Interviewer: The target is a bacterial methylated-DNA-[protein]-cysteine S-methyltransferase DNA binding domain-containing protein.

Its sequence is: MSKKQEVLEYLQTIPKGKVTTYKNIAKIFGIHPRAVAMYMKHNKFPDKYPCYKVVAHNGNLSGYNTEKGVSEKIERLRNDGIEVSDGKIDEKYII

The starting antibody Fv, numbered sequentially along each chain, is: VH: QVQLVQSGAEVKKPGASVKVSCKASGYTFTDAYMNWVRQAPGQGLEWMGDIDTEDGDTQYDKKFQGRVTMTRDTSISTAYMELSRLRSDDTAVYYCARIPLKPFYNYATAVWGQGTTVTVSS VL: DIQMTQSPSFLSASVGDRVTITCRASQGIDDFLAWYQQKPEKAPKRLIYATSNLESGVPSRFSGSGSGTEFTLTISSLQPEDFATYYCQQGLSKTDTFGQGTKLEIK

The predicted pose of the binder on its target:
């Protein structure tokens, strides 16, 4: 199984109402955060692998891999019960 | 235009420290990692480490762990690399380089500073 | 640590030649492989990222291929400005590594 596939499958373990960070995933898999960012960017199946649940360490959303960009990321986060204010997520949601 | 401008050449004695600066312009400084790479005379490129300019988080090659410190000052868009306990084999050209791999940025062109020659001799 | 090994270390070629430079990683690095060109007394310039994607402004005679542990830079028709040293770089692990370089000289 490729490192990319392992990371994408890890996303499915993130509980409802919670998110994680690029840096946390990078730490778990022993890779650079930029590699995690590229795996999120090239995620072809965002409904199966919820890359919207990956945010910057400070809670900043940064962007999203769909055509609507960050606005769709906000929508998906809110549908998961996560509040988004000024493009940021409160620390209480970050695991 | 994106530019990285480094501080000038340094001559140091063994045991001293050197601090090289890298001033960025033409882009949002906190949107990319800043990398430090050195090249000894006649040798290849050697990655030393990088810093996330947004939060200051660093990764160092184990060869430099304990001797290198990378910092930044976001108010002046400047990154710094300090190497301590210098030895003659630290003589090299030191480069800073931007790699713009924040999430969902495309692969923009990597940009390198002009290099800073550090000479360590007795 | 992931070691990157380039071959050949030196290459002599003529204008118009097809040139191939190979880079091998000690472990799988997916497609996290970049190619750099460096001319004397100049900073390196990235040509290719993620194995096969050309940087903006890089001539189409440059191409990259490979996956996993073995990667190739190809220059389809060598031009006078292509005589330089070429480096590969892996970007998967926490610590980057460069290959040792391939110096391309005019024959």
């Amino acid at each position: 199984m490729s490192k990319k596939q392992e990371v994408l499958e890890y996303l499915q373990t993130i509980p409802k109402g919670k998110v994680t960070t690029y840096k946390n995933i990078a730490k778990i898999f022993g890779i650079h955060p930029r590699a995690v960012a590229m795996y999120m960017k090239h995620n072809k199946f965002p409904d199966k692998y919820p890359c919207y649940k990956v945010v910057a360490h400070n809670g900043n959303l940064s962007g999203y891999n769909t055509e609507k960009g960050v606005s769709e990321k906000i929508e998906r986060l809110r549908n998961d019960g996560i509040e988004v204010s000024d493009g940021k997520i409160d620390e209480k949601y970050i695991i | 235009q994106v530019q990285l401008v480094q501080s000038g050449a340094e001559v140091k004695k063994p045991g001293a420290s050197v601090k090289v600066s890298c001033k960025a312009s033409g882009y949002t400084f906190t949107d990319a990692y800043m990398n430090w790479v050195r090249q000894a005379p006649g040798q290849g490129l050697e990655w030393m480490g990088d810093i996330d300019t947004e939060d200051g988080d660093t990764q160092y090659d184990k060869k430099f762990q304990g001797r290198v410190t990378m910092t930044r000052d976001t108010s002046i868009s400047t990154a710094y690399m300090e190497l301590s306990r210098l030895r003659s084999d630290d003589t090299a050209v030191y480069y800073c380089a931007r790699i713009p791999l924040k999430p969902f940025y495309n692969y923009a062109t990597a940009v390198w500073g002009q290099g800073t020659t550090v000479t360590v001799s007795s | 640590d992931i070691q990157m090994t380039q071959s050949p270390s030196f290459l002599s070629a003529s204008v118009g030649d097809r040139v191939t430079i190979t880079c091998r990683a000690s472990q799988g690095i997916d497609d996290f492989l970049a190619w750099y060109q460096q001319k004397p007394e100049k900073a390196p310039k990235r040509l290719i990222y993620a194995t096969s994607n050309l940087e903006s402004g890089v001539p189409s005679r440059f191409s990259g291929s490979g996956s996993g542990t073995e990667f190739t830079l190809t220059i389809s028709s060598l031009q006078p400005e292509d005589f330089a040293t070429y480096y590969c770089q892996q970007g998967l692990s926490k610590t980057d590594t460069f290959g040792q370089g391939t110096k391309l000289e005019i024959k």

Designer: Every structure here, and every effect of a mutation, is computed rather than measured.

Interviewer: The first step changes VH Tyr33 to Gln and VL Phe32 to Trp. The tyrosine rests on target His32, the phenylalanine on target Ala35, Met38 and Tyr39. An improvement or a liability?

Designer: A large predicted liability, so the starting design stays the parent. No reliable pose emerges, leaving no contacts to show which mutation is responsible.

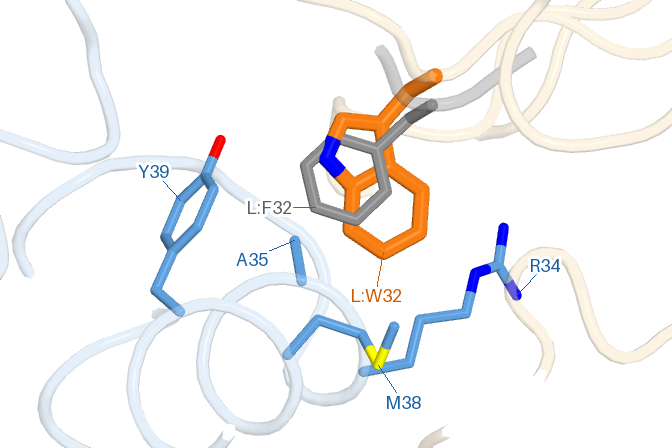
VL Phe32 to Trp, old side chain gray and new orange, with target Ala35, Met38 and Tyr39 in blue. Throughout, dashed lines are the polar contacts of just the one model drawn; the text counts only contacts that most of the models share.

Interviewer: Take VH Tyr33 to Phe, with VH Glu54 to Arg, where the glutamate hydrogen-bonds to target Asn58. The predicted effect?

Designer: Neutral, and the parent stays. VH Phe33 meets target His32 and Arg34, while VH Arg54 finds no lasting partner. Neither the tyrosine's hydroxyl nor the glutamate's bond seems essential.

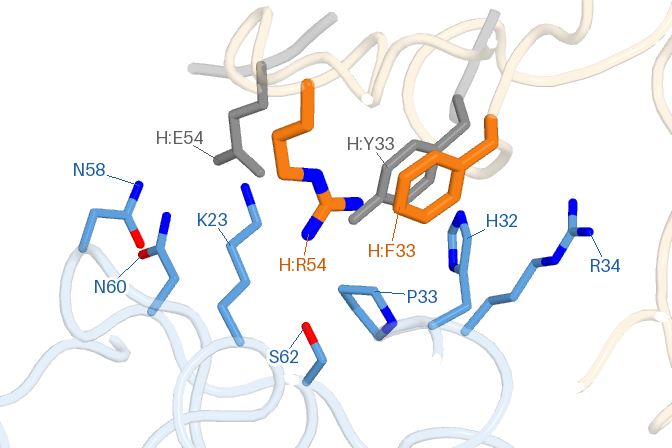
VH Tyr33 to Phe and Glu54 to Arg, with target His32, Arg34 and Asn58.

Interviewer: VH Tyr107 lies against target Met38, VL Asp30 hydrogen-bonds to target Tyr39, and VL Lys94 touches target Gly30 and Ile31. Do Tyr107 to Met, Asp30 to Trp and Lys94 to Tyr undermine the parent?

Designer: Yes, severely, in the prediction. The binder's placement becomes uncertain, and the three effects can't be separated.

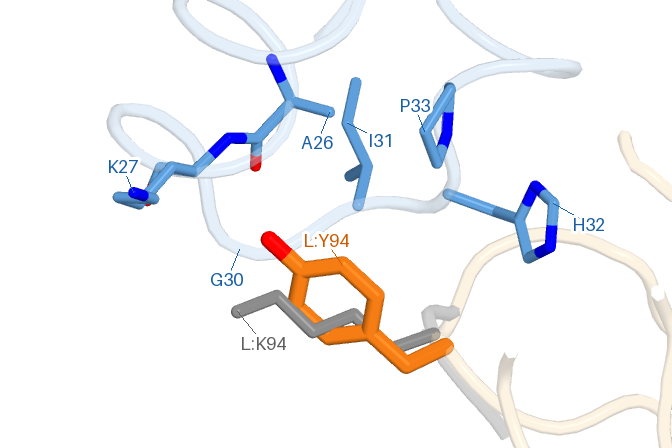
VL Lys94 to Tyr, with target Gly30, Ile31 and His32.

Interviewer: With VH Tyr33 to Gln and VL Lys94 to His, both along the target's Gly30 to His32 loop, would the binder hold more firmly?

Designer: No, it's predicted to hold far less firmly, with no dependable pose. Both variants with VH Gln33 fare badly while Phe is tolerated, hinting that target His32 favors an aromatic neighbor.

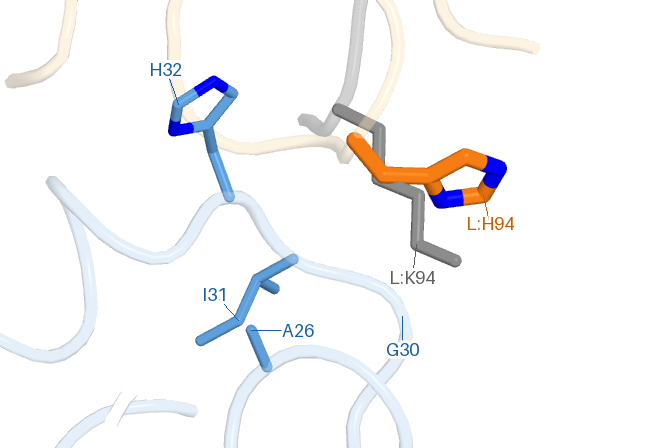
VL Lys94 to His, with target Gly30, Ile31 and His32.

Interviewer: VH Asp52 forms a salt bridge with target Lys23, and VH Pro103 sits against target Tyr22, Ala37 and Ser62. Do Asp52 to Thr and Pro103 to Leu help or hurt?

Designer: They hurt predicted binding. Losing a charge pair or the proline's rigidity could matter, but the pose is too uncertain to say.

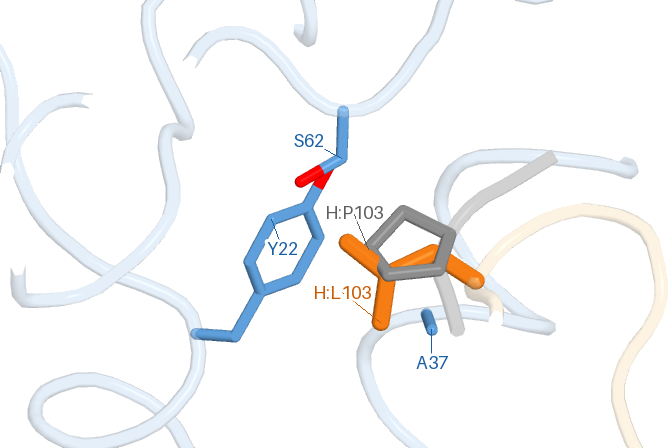
VH Pro103 to Leu, with target Tyr22, Ala37 and Ser62.

Interviewer: Next are VH Lys102 to Phe, VH Tyr105 to Asp and VL Phe32 to Leu. The lysine has no stable contact, the tyrosine's backbone bonds to target Lys41, and the phenylalanine covers target Ala35, Met38 and Tyr39. The effect?

Designer: Positive, as modelled, so this becomes the parent. VH Phe102 reaches target Tyr22, Ala56 and Ser62, VH Asp105 makes no consistent contact, and VL Leu32 keeps all three partners. The added aromatic packing is a plausible cause, though it isn't tested alone.

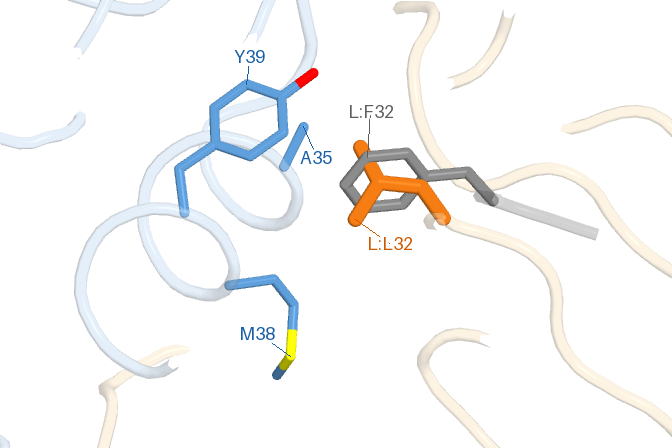
VL Phe32 to Leu, with target Ala35, Met38 and Tyr39.

Interviewer: VH Leu101 now touches target Pro33 and Arg34, and VL Asn53 grazes target His42. Do Leu101 to Trp and Asn53 to Ser undermine this parent?

Designer: No, they're predicted to keep pace, and aren't carried forward. The pose shifts, with VH Trp101 on target Arg34 and VL Ser53 disengaged. VH Gln59 gains packing while VH Phe102 loses some, perhaps an even trade.

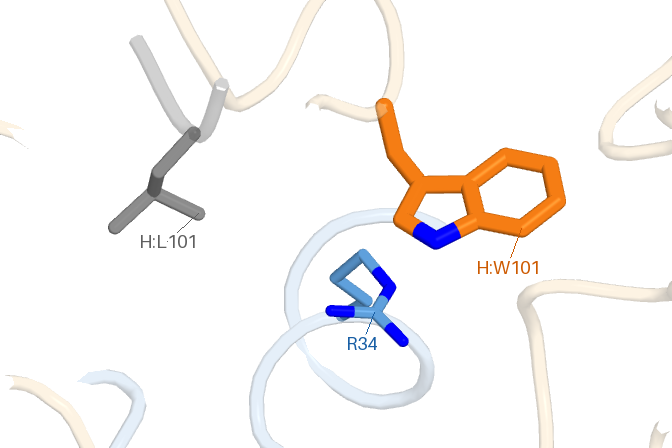
VH Leu101 to Trp beside target Arg34, with the old binder laid onto the new pose.

Interviewer: VH Phe104 contacts target Lys41, Gly63, Tyr64 and Asn65. VL Leu92 leans on target Ile31 and bonds backbone to backbone with target His32. Would Phe104 to Gly and Leu92 to Val, plus VL Leu32 to Phe beside target Met38, give a firmer hold?

Designer: No, a much weaker one is expected. VH Gly104 loses touch, VL Val92 only brushes the target, and VL Phe32 meets target Arg34, Ala35 and Met38. Losing both the ring at VH 104 and the backbone bond probably explains much of it.

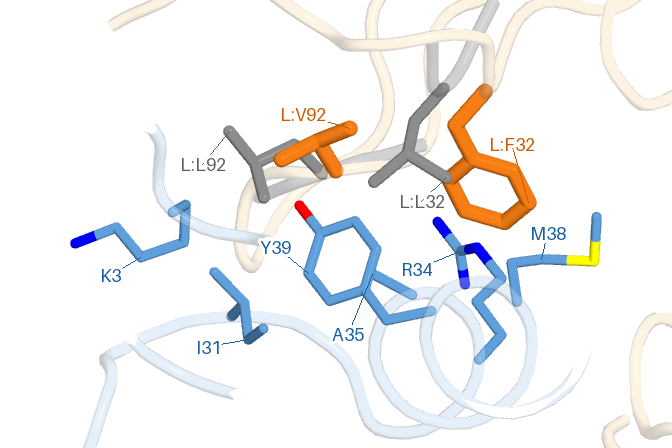
VL Leu92 to Val and Leu32 to Phe, with target Ile31, Ala35, Met38 and Tyr39.

Interviewer: Consider VH Tyr33 to Gln, VH Pro103 to Phe and VL Asp96 to Trp. The tyrosine touches target His32, the proline target Ala37 and Lys41, and the aspartate pairs with target Arg34. Improvement or liability?

Designer: A predicted liability. VH Gln33 hydrogen-bonds to target Arg34, VH Phe103 keeps only target Lys41, and VL Trp96 lies on target His32. These contacts may not repay the lost salt bridge and the proline's fit.

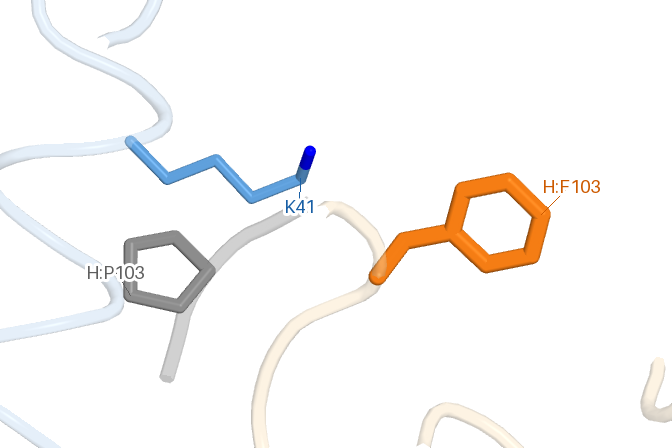
VH Pro103 to Phe beside target Lys41, with the old binder laid onto the new pose.

Interviewer: What's the effect of VH Phe104 to Gly, removing the ring by target Lys41 and Tyr64, with VL Lys94 to Arg, by target Gly30 and Ile31?

Designer: Negative, by the prediction. The glycine again holds nothing, and VL Arg94 moves to target His32. Two losses sharing VH Gly104 suggest that the ring is an anchor.

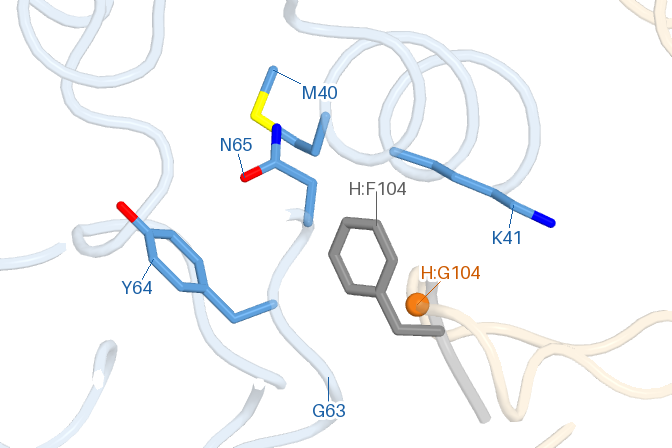
VH Phe104 to Gly, with target Lys41, Gly63, Tyr64 and Asn65.

Interviewer: Now VH Tyr33 to Phe at target His32, VH Phe104 to Tyr at target Lys41 and Tyr64, and VL Leu92 to Lys at target Ile31. Do they undermine the parent?

Designer: Yes, predicted binding falls sharply. VH Phe33 keeps its partner, and VH Tyr104 stays packed while bonding to the backbone of target Met40 and Lys41. VL Lys92 leaves target Ile31 and His32 for Lys3, making it the likeliest cause.

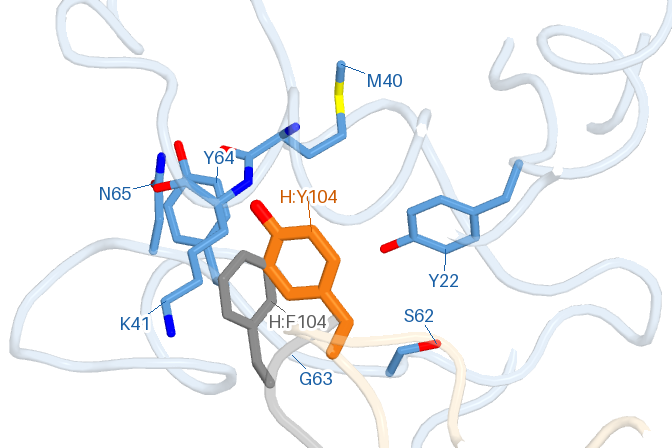
VH Phe104 to Tyr near target Met40, Lys41 and Tyr64, with the old binder laid onto the new pose.

Interviewer: VL Lys94 rests on target Gly30 and Ile31, and VL Asp96 bridges to target Arg34. With Lys94 to Pro and Asp96 to Tyr, would the binder hold more firmly?

Designer: Yes, more firmly as modelled, and this becomes the parent. VL Pro94 keeps both contacts, while VL Tyr96 trades the salt bridge for packing against target His32. Proline may steady the loop while tyrosine gives the histidine another aromatic neighbor.

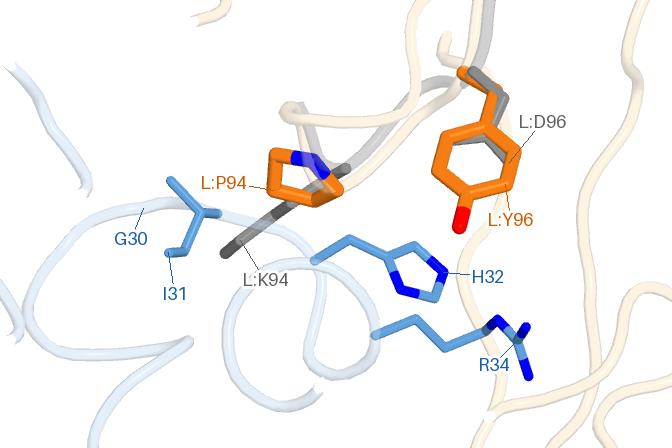
VL Lys94 to Pro and Asp96 to Tyr, with target Gly30, Ile31, His32 and Arg34.

Interviewer: In VL, take Leu32 to Gln, Leu92 to Ala and Ser93 to Gly. The leucines cover the target's Met38 patch and Ile31, and the serine skims target Ile31 and His32. Do they help or hurt?

Designer: They hurt greatly in the prediction, and no trustworthy pose remains. Removing two hydrophobic side chains while loosening a loop could account for that.

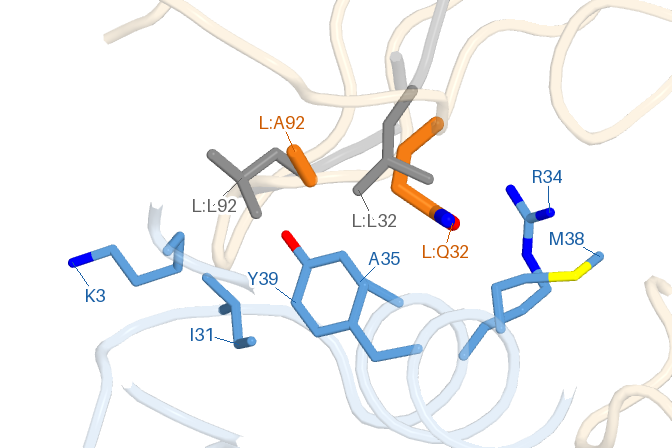
VL Leu32 to Gln and Leu92 to Ala, with target Ile31, Ala35, Met38 and Tyr39.

Interviewer: VL Ile29 has no regular target contact, and VL Pro94 touches target Gly30 and Ile31. The predicted effect of Ile29 to Val with Pro94 to Lys?

Designer: Negative. The contacts are unchanged, so they don't explain it. The result fits proline shaping the loop, although the valine could contribute.

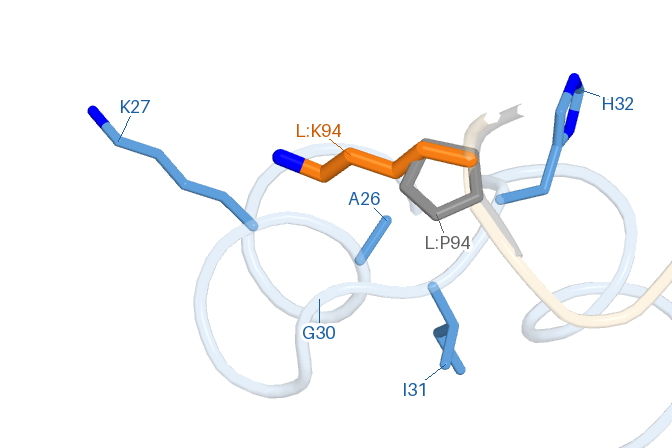
VL Pro94 to Lys, with target Gly30, Ile31 and His32.

Interviewer: Do VL Ser93 to Asn and Pro94 to Val, both facing that same target loop, undermine the parent?

Designer: Yes, computed binding weakens. VL Asn93 only grazes target Gly30 and His32, and VL Val94 keeps target Ile31 but loses Gly30. That again points toward proline, without isolating it.

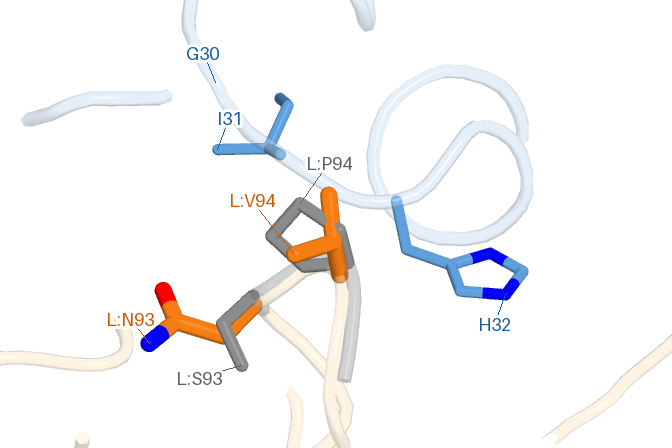
VL Pro94 to Val and Ser93 to Asn, with target Gly30, Ile31 and His32.

Interviewer: VH Leu101 lies against target Arg34, while VH Ala108 has no steady partner. Would Leu101 to Lys and Ala108 to Asp give a firmer hold?

Designer: Yes, a firmer hold is predicted, and both are kept. VH Asp108 forms a salt bridge with target Arg34, while VH Lys101 just brushes target Arg34 and Ala37. VH Ile99 also settles against the arginine. Giving that positive charge an acidic partner again is the likely benefit, though the mutations come together.

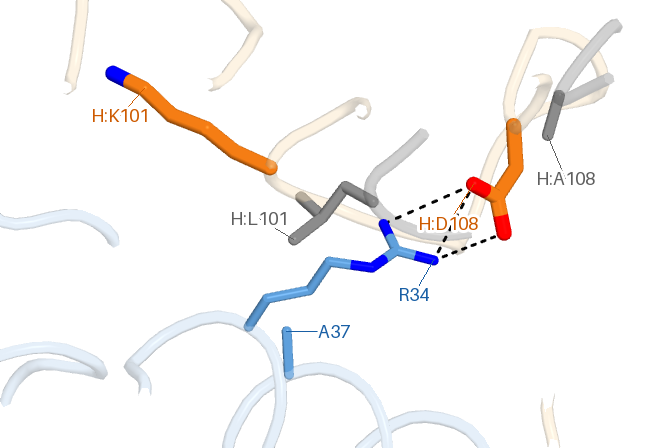
VH Leu101 to Lys and Ala108 to Asp, with target Arg34 and Ala37.

Interviewer: Which design ranks highest overall?

Designer: That one, with a confidently modelled interface and predicted binding far better than the start's. It carries VH Lys101, Phe102, Asp105 and Asp108, and VL Leu32, Pro94 and Tyr96.

Its sequence is: VH: QVQLVQSGAEVKKPGASVKVSCKASGYTFTDAYMNWVRQAPGQGLEWMGDIDTEDGDTQYDKKFQGRVTMTRDTSISTAYMELSRLRSDDTAVYYCARIPKFPFDNYDTAVWGQGTTVTVSS VL: DIQMTQSPSFLSASVGDRVTITCRASQGIDDLLAWYQQKPEKAPKRLIYATSNLESGVPSRFSGSGSGTEFTLTISSLQPEDFATYYCQQGLSPTYTFGQGTKLEIK

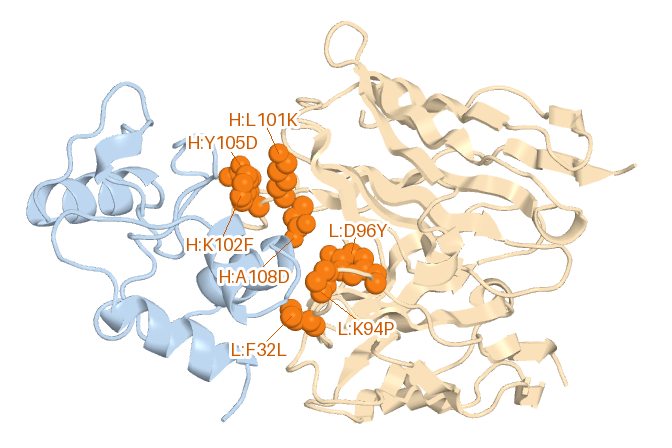
The whole final complex, target pale blue and binder pale orange, with side chains that differ from the start as orange spheres.

Interviewer: What does this target want from a binder?

Designer: The predictions favor aromatic rings at VH 102 and 104, flanking Pro103, to cover target Tyr22, Lys41 and the Ser62 to Tyr64 loop. They also favor rings at VH 33 and VL 96 around target His32, which hydrogen-bonds with VH Asp50.

In VL, they favor leucine at 32 against target Ala35, Met38 and Tyr39, with Asp30 bonding to that tyrosine, and leucine at 92 and proline at 94 along the target's Gly30 to His32 loop. Acidic side chains meet the target's positive charges: VH Asp52, Asp55 and Asp57 at target Lys23, and VH Asp108 at target Arg34.

Every step combines mutations, so these preferences are inferences. With that caution, the predictions argue against stripping the ring from VH 33 or 104, putting bulky residues at VH 103, replacing VL Pro94, or making VL 92 smaller or charged.